# Minibinder design against an Acetobacter Arc family DNA-binding protein

Target sequence: MSESDSQFRIRLPSPLKAKVEKSAADNGRSLNSEIVIRLAREPTDNGKLMDFLREEAAELEAQIPGIKWELDQAHKRLGEMITTLTETDQPVTDDKIALLQTQTRFYRARLEEAESRLRRIRRVIEE

Starting binder: MKKQLKKLWDLYESIKFDREIDFRLIDLFMRAVEILVDNGLKDSEELEETLNEIEEIIKEKPQ

This is the structural model for those sequences.
């Protein structure tokens, strides 16, 4: 460690410390050198990873409007069902209700997953 | 029209133009419709409980 280096103290969980110590030994380096090398790898060697993440974000951004549109259609169908119940003797069928419930749960889960993944990707890309 | 059906309709009308409706509300409205259809559009205790849950969520949201 050169005189220009700074020191700080961190706590590592024992399993992680053991893993890094093993990796350092396997690579013929001190624990300090192994940590420095691992931290130094991320900023400049991540160009292809960043390109991949940007492409994944763009795909999610393209998918989300369609998922939101399907949920908006489900909301409109729900309104039509309620209106039908108030205006006619012909109630909405159980099969139609069950299909709408299934579709809504499916697209809600897809939306929540897509938005969560997009937020996590954006956090990495935008630092 | 039955009391609970009218209440369901009034509650839906109060929120039907919101673009960002809470999905808990959508699920509960669908459940209310299912209960009504299963009971031949008659009032029931199960429907009353569902309507009360809808009202509570609507009251939580600022306008």
């Amino acid at each position: 460690m050169s005189e220009s280096d700074s020191q700080f103290r961190i706590r590592l969980p024992s399993p992680l410390k053991a893993k890094v110590e093993k990796s350092a030994a396997d690579n013929g380096r001190s624990l300090n050198s192994e940590i420095v090398i691992r931290l130094a790898r991320e900023p400049t060697d991540n160009g292809k990873l960043m390109d991949f993440l940007r492409e994944e974000a763009a795909e999610l951004e393209a998918q989300i409007p369609g998922i939101k549109w399907e949920l908006d259609q489900a909301h409109k169908r729900l309104g039509e069902m309620i209106t039908t119940l108030t205006e006619t003797d012909q109630p909405v069928t159980d099969d139609k209700i069950a299909l709408l419930q299934t579709q809504t749960r499916f697209y809600r889960a897809r939306l929540e997953e897509a938005e969560s993944r997009l937020r996590r990707i954006r956090r990495v890309i935008e630092e | 029209m039955k009391k609970q059906l009218k209440k369901l309709w009034d509650l839906y009308e109060s929120i039907k133009f919101d673009r960002e409706i809470d999905f808990r509300l959508i699920d509960l409205f669908m459940r209310a419709v299912e209960i009504l259809v299963d009971n031949g559009l008659k009032d029931s205790e199960e429907l009353e409980e569902t309507l009360n849950e809808i009202e509570e969520i609507i009251k939580e949201k600022p306008q």

Nothing was tested at the bench; every structure and every effect on binding was computed.

## 1. M30W and R31Q

In this binder, M30W with R31Q left predicted binding about the same. In helix 2, Trp30 kept methionine's packing on the target's Leu78, Leu100 and Gln101, trading Thr104 for Ile97, so the site apparently had room for a large ring. Position 31 made no steady contact before or after. The starting design remained the running best.

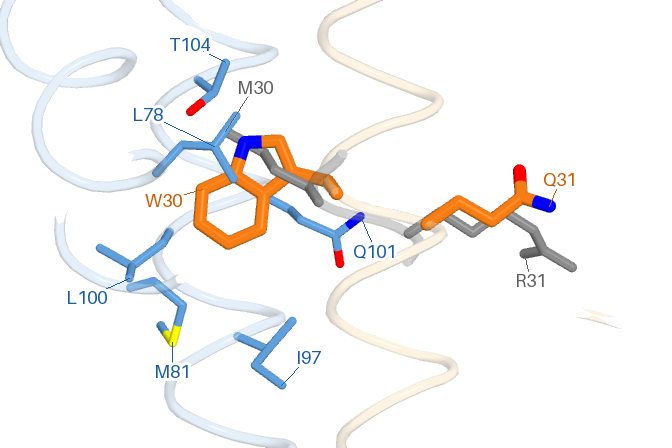
M30W and R31Q near target Leu78, Ile97, Leu100 and Gln101, with old side chains gray, new ones orange and target residues blue. The close-ups each come from a single predicted structure, whose polar contacts are dashed; the text counts only contacts that most of the models share.

## 2. L5F and D38L

Predicted binding after L5F and D38L was far worse than that of the running best. Leu5, in helix 1, had packed on the target's Leu85 and Thr86, while Asp38, in helix 2, had sat near the like-charged target Asp94. The candidate could not be placed reliably, leaving the cause unclear, and was dropped.

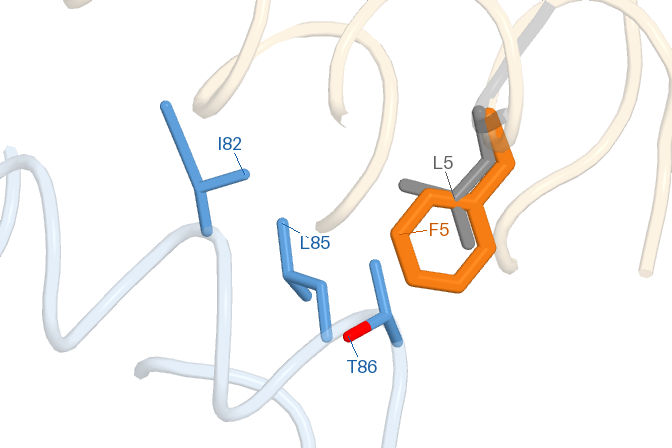
L5F overlaid on the earlier pose, beside target Ile82, Leu85 and Thr86.

## 3. E34F

The E34F candidate had a computed affinity similar to the running best's. Phe34, in helix 2, still packed on target Ile97 but lost glutamate's hydrogen bond to Gln101. That bond seemed dispensable, or was offset by the nonpolar ring. The substitution was not kept.

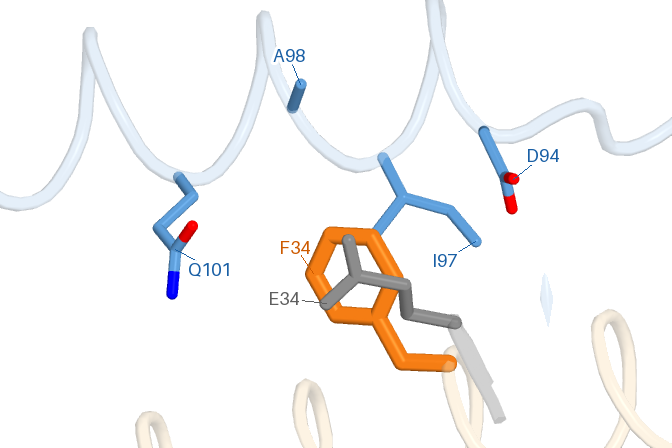
E34F beside target Ile97 and Gln101.

## 4. Y12V and V33R

Carrying Y12V and V33R, the binder was predicted to underperform the running best by a wide margin. Tyr12, in helix 1, had hydrogen-bonded to the backbone of target His75 and packed on His75, Leu78, Gly79 and Ile82. Val33, in helix 2, had rested on the target's Ile82, Leu85 and Ile97. No dependable pose emerged. A charge in that hydrophobic patch was plausibly costly, though the shorter residue at 12 may have contributed. Both were discarded.

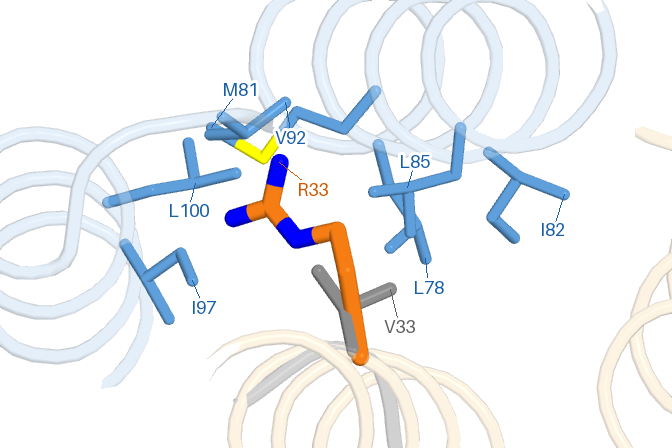
V33R overlaid on the earlier pose, among target Ile82, Leu85 and Ile97.

## 5. L5Y and F23Y

Together, L5Y and F23Y strongly disfavored binding in the prediction. Phe23, in helix 2, had packed on the target's Leu71 and Arg108, but the new placement was too uncertain to interpret. This was the second steep fall with a ring replacing binder Leu5, hinting that bulk fitted poorly there, although neither was a single substitution. The pair was dropped.

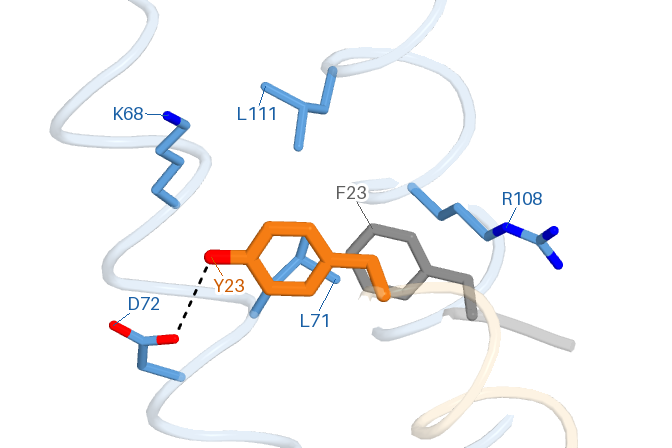
F23Y near target Leu71 and Arg108.

## 6. L5G and M30S

With L5G and M30S, expected affinity decreased. The candidate had no trustworthy pose and was not kept. Both substitutions removed nonpolar side chains that had packed on the target, at Leu85 and Leu100 among others, and glycine also tends to destabilize helices. Any of these effects could have mattered.

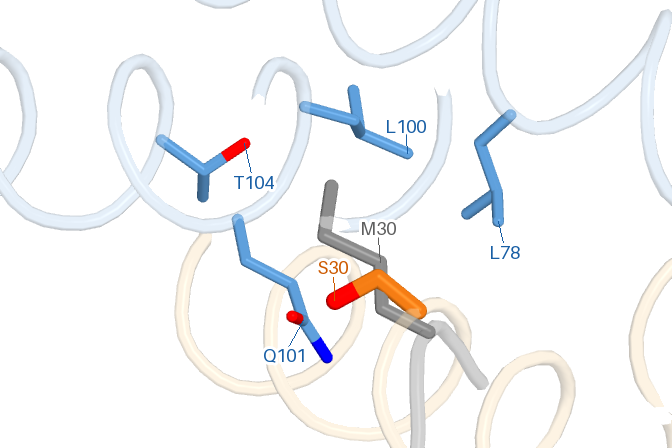
M30S facing target Leu78, Leu100, Gln101 and Thr104.

## 7. W9R

In this binder, W9R boosted predicted binding. Arg9, in helix 1, packed on the target's Ile82 and Thr86 just as tryptophan had, and binder Phe17 gained contact with target His75. Arginine's long stem can pack while its charged tip stays in water, which may have suited this partly polar spot, but the contacts did not clearly explain the gain. The candidate became the running best.

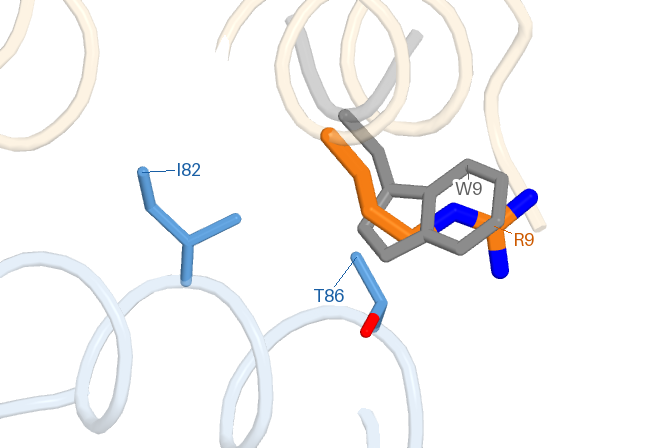
W9R against target Ile82 and Thr86.

## 8. F29Q and E34P

Modelled binding after F29Q and E34P was worse than that of the running best. In helix 2, Phe29 had packed on target Leu78 and Glu34 on Ile97; their replacements only grazed His75 and Gln101, respectively. The binder shifted, and its Met30 also lost Leu78. Proline may have distorted the helix, and glutamine offered less nonpolar surface. Neither was kept.

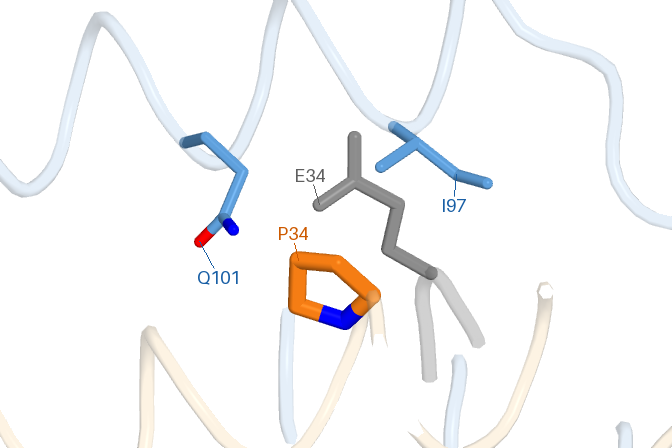
E34P near target Ile97 and Gln101.

## 9. M30F and E34F

The candidate with M30F and E34F had a higher predicted affinity than the running best, and replaced it. Phe30 retained packing on the target's Leu78, Leu100, Gln101 and Thr104, while Phe34 spread from Ile97 onto Asp94 and Ala98. Binder Asp27 gained a salt bridge to target Arg105. The rings, a helical turn apart, probably covered this largely nonpolar surface more fully. E34F alone had been neutral in an earlier background, suggesting a role for Phe30 or the combination.

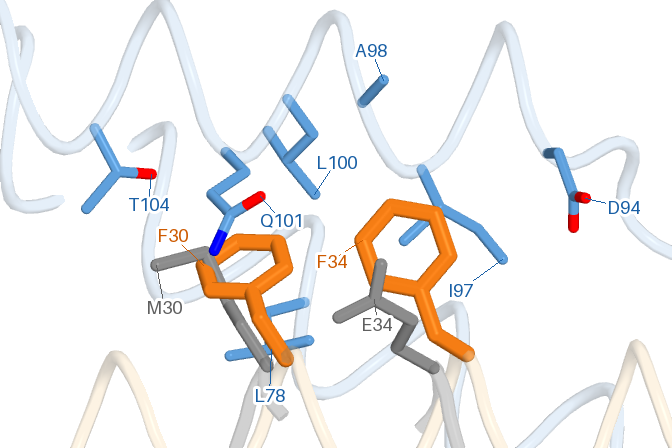
M30F and E34F along target Leu78, Ile97, Ala98 and Leu100.

## 10. L5Q and L41W

Bearing L5Q and L41W, the binder was predicted to underperform the running best. Gln5 kept target Thr86 but lost Leu85. In the loop after helix 2, Leu41 had only brushed the target, whereas Trp41 packed on Leu85 and Pro91 and hydrogen-bonded to the Leu85 backbone. Binder Arg9 exchanged packing on target Ile82 for a salt bridge to Glu87. The added contacts evidently did not pay, and the pair was dropped.

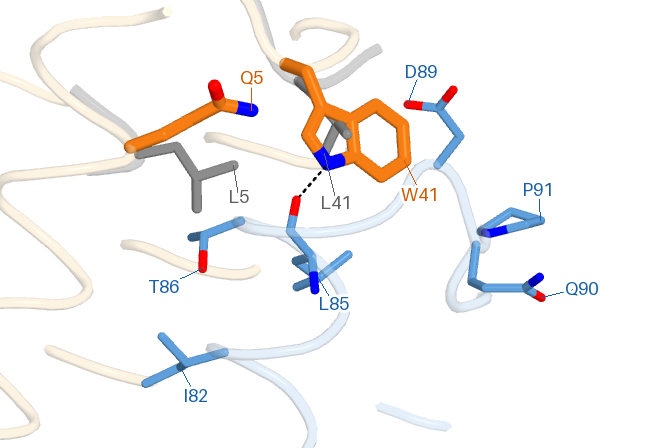
L41W and L5Q around target Leu85, Thr86 and Pro91.

## 11. F30N and V37N

F30N and V37N, both in helix 2, heavily disfavored computed binding. Asn30 kept only target Leu100. Asn37 lost Leu85, though it hydrogen-bonded to Asp94 and the Val92 backbone, and binder Arg9 and Val33 both lost target Ile82. The new polar bonds probably could not make up for the lost hydrophobic packing. The running best stood.

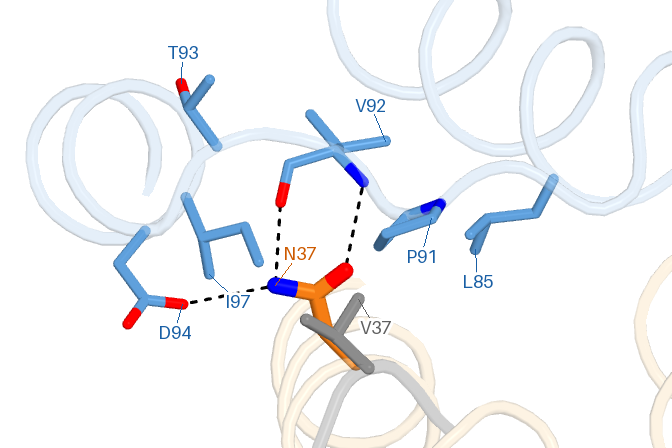
V37N near target Leu85, Val92, Asp94 and Ile97.

## 12. E20M and I26M

With E20M and I26M, expected affinity fell. Loop residue Glu20 had lacked a steady partner, and Met20 reached target His75. In helix 2, position 26 moved from His75 to Thr104, while binder Tyr12 gained hydrogen bonds. These contacts did not account for the decline, and the candidate was set aside.

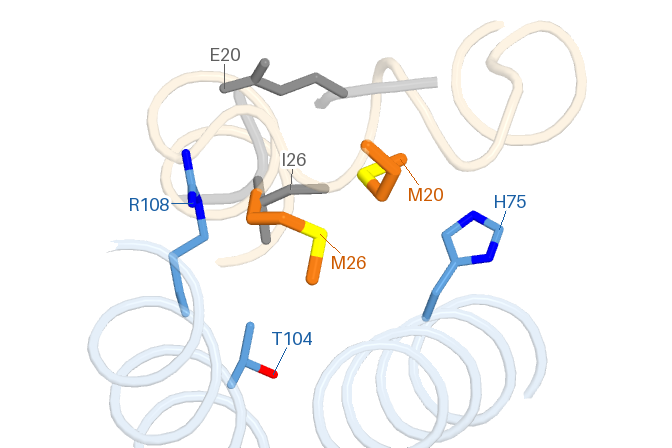
I26M and E20M near target His75 and Thr104.

## 13. F34M and D38L

In this binder, F34M with D38L made little difference to predicted binding. Met34 covered the same target residues as phenylalanine: Asp94, Ile97 and Ala98. Leu38 replaced the like-charge pairing with Asp94 by packing, without a net benefit. This tolerance cast suspicion on L5F in candidate 2, although the background differed. Neither substitution was kept.

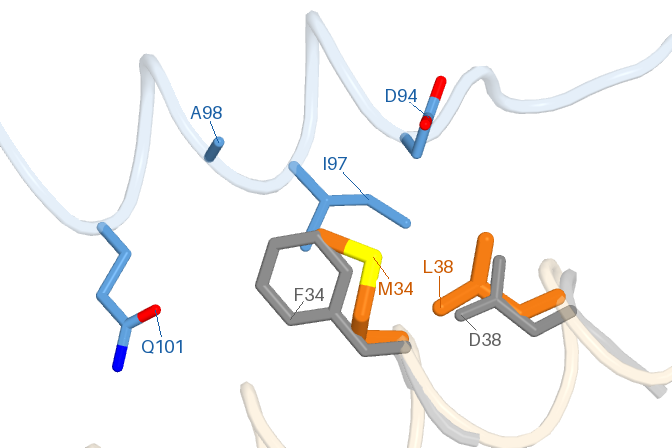
F34M and D38L beside target Asp94, Ile97 and Ala98.

## 14. Y12E

Predicted binding after Y12E was on par with that of the running best. Glu12 still packed on the target's Gly79 and Ile82 but lost Leu78 and the hydrogen bond to the His75 backbone, so neither contact appeared essential. Tyrosine stayed in place.

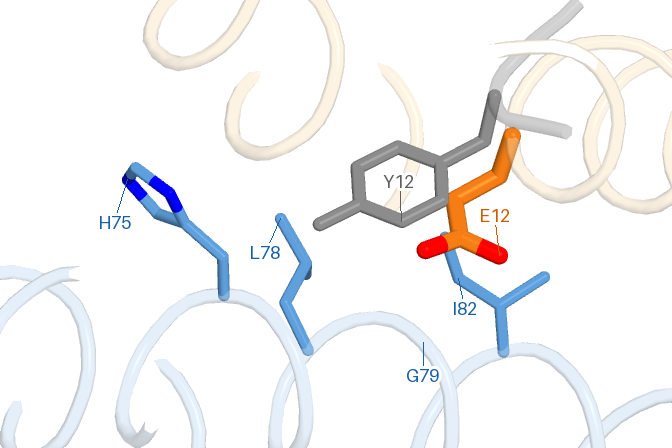
Y12E facing target His75, Leu78, Gly79 and Ile82.

## 15. Y12F and F23N

The Y12F and F23N candidate had a higher computed affinity and became the running best. Phe12 gave up the bond to target His75 but kept Leu78, Gly79 and Ile82. Asn23 still packed on target Arg108 and added hydrogen bonds to Arg108 and Glu112. An amide can both accept and donate hydrogen bonds, plausibly suiting this charged pair, but neither substitution was tried alone.

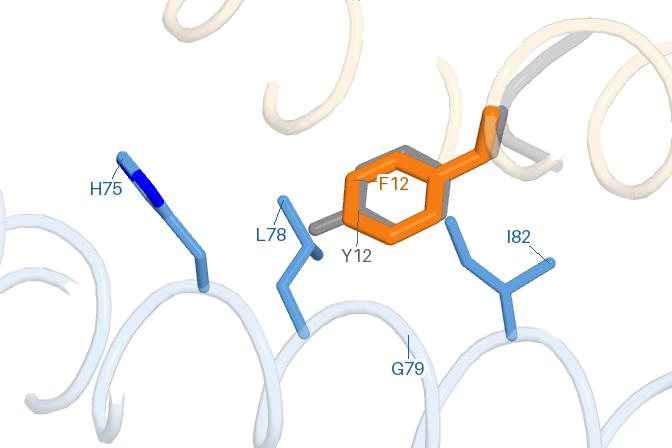
Y12F beside target His75, Leu78, Gly79 and Ile82.

## 16. L5Q

Carrying L5Q alone, the binder roughly matched the running best in predicted binding. Gln5 again kept target Thr86 and lost Leu85, while binder Arg9 traded its packing for a salt bridge to target Glu87, perhaps compensating. This suggested that L41W had been the greater burden in candidate 10, albeit in another background. Leu5 was retained.

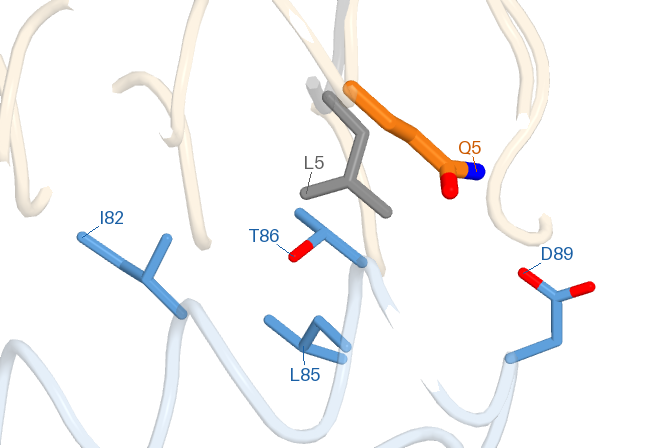
L5Q near target Leu85 and Thr86.

## 17. K6R and R31E

K6R with R31E favored binding in the prediction, and both were kept. In helix 1, position 6 only skimmed target Thr86 as either residue, and position 31 still had no steady partner. Binder Ile21 gained packing on target His75, while binder Asp27 lost its salt bridge to Arg105. The contacts offered no clear explanation; the charge reversal may have acted at longer range.

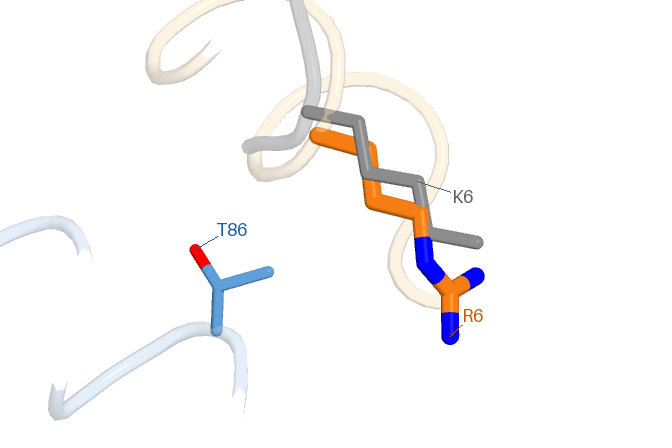
K6R near target Thr86.

## The final design

Candidate 17 was the best overall, carrying K6R, W9R, Y12F, F23N, M30F, R31E and E34F. It was predicted to bind far better than the starting design, with a confidently modelled interface.

Final binder: MKKQLRKLRDLFESIKFDREIDNRLIDLFFEAVFILVDNGLKDSEELEETLNEIEEIIKEKPQ

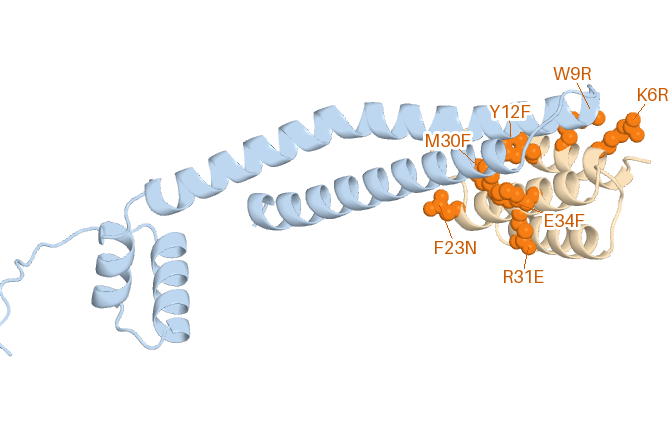
The final complex, with the target pale blue, the binder pale orange and side chains changed from the start as orange spheres.

## What the target wants

The predictions favored nonpolar coverage of the target's Leu78, Ile82, Leu85, Ile97 and Leu100. Binder helix 2 supplied much of it, with a large hydrophobic residue at 30, compact valines at 33 and 37, and phenylalanine or methionine at 34. On helix 1, Leu5 and Phe12 added packing, though glutamine at 5 and glutamate at 12 were tolerated.

Around this patch, the favored designs used polar side chains: binder Arg9 over target Ile82 and Thr86, Asn23 between target Arg108 and Glu112, and Asp27 paired with Arg108. Binder Arg6 and Glu31 helped as a pair, for reasons that remained unclear.

The predictions argued against small polar residues at binder positions 30 and 37, arginine at 33, proline at 34 with glutamine at 29, rings or glycine at 5, tryptophan at 41, and methionines at 20 and 26. All were tried in pairs, so individual blame remained uncertain. Extra hydrogen bonds did not rescue a candidate that had lost central hydrophobic packing.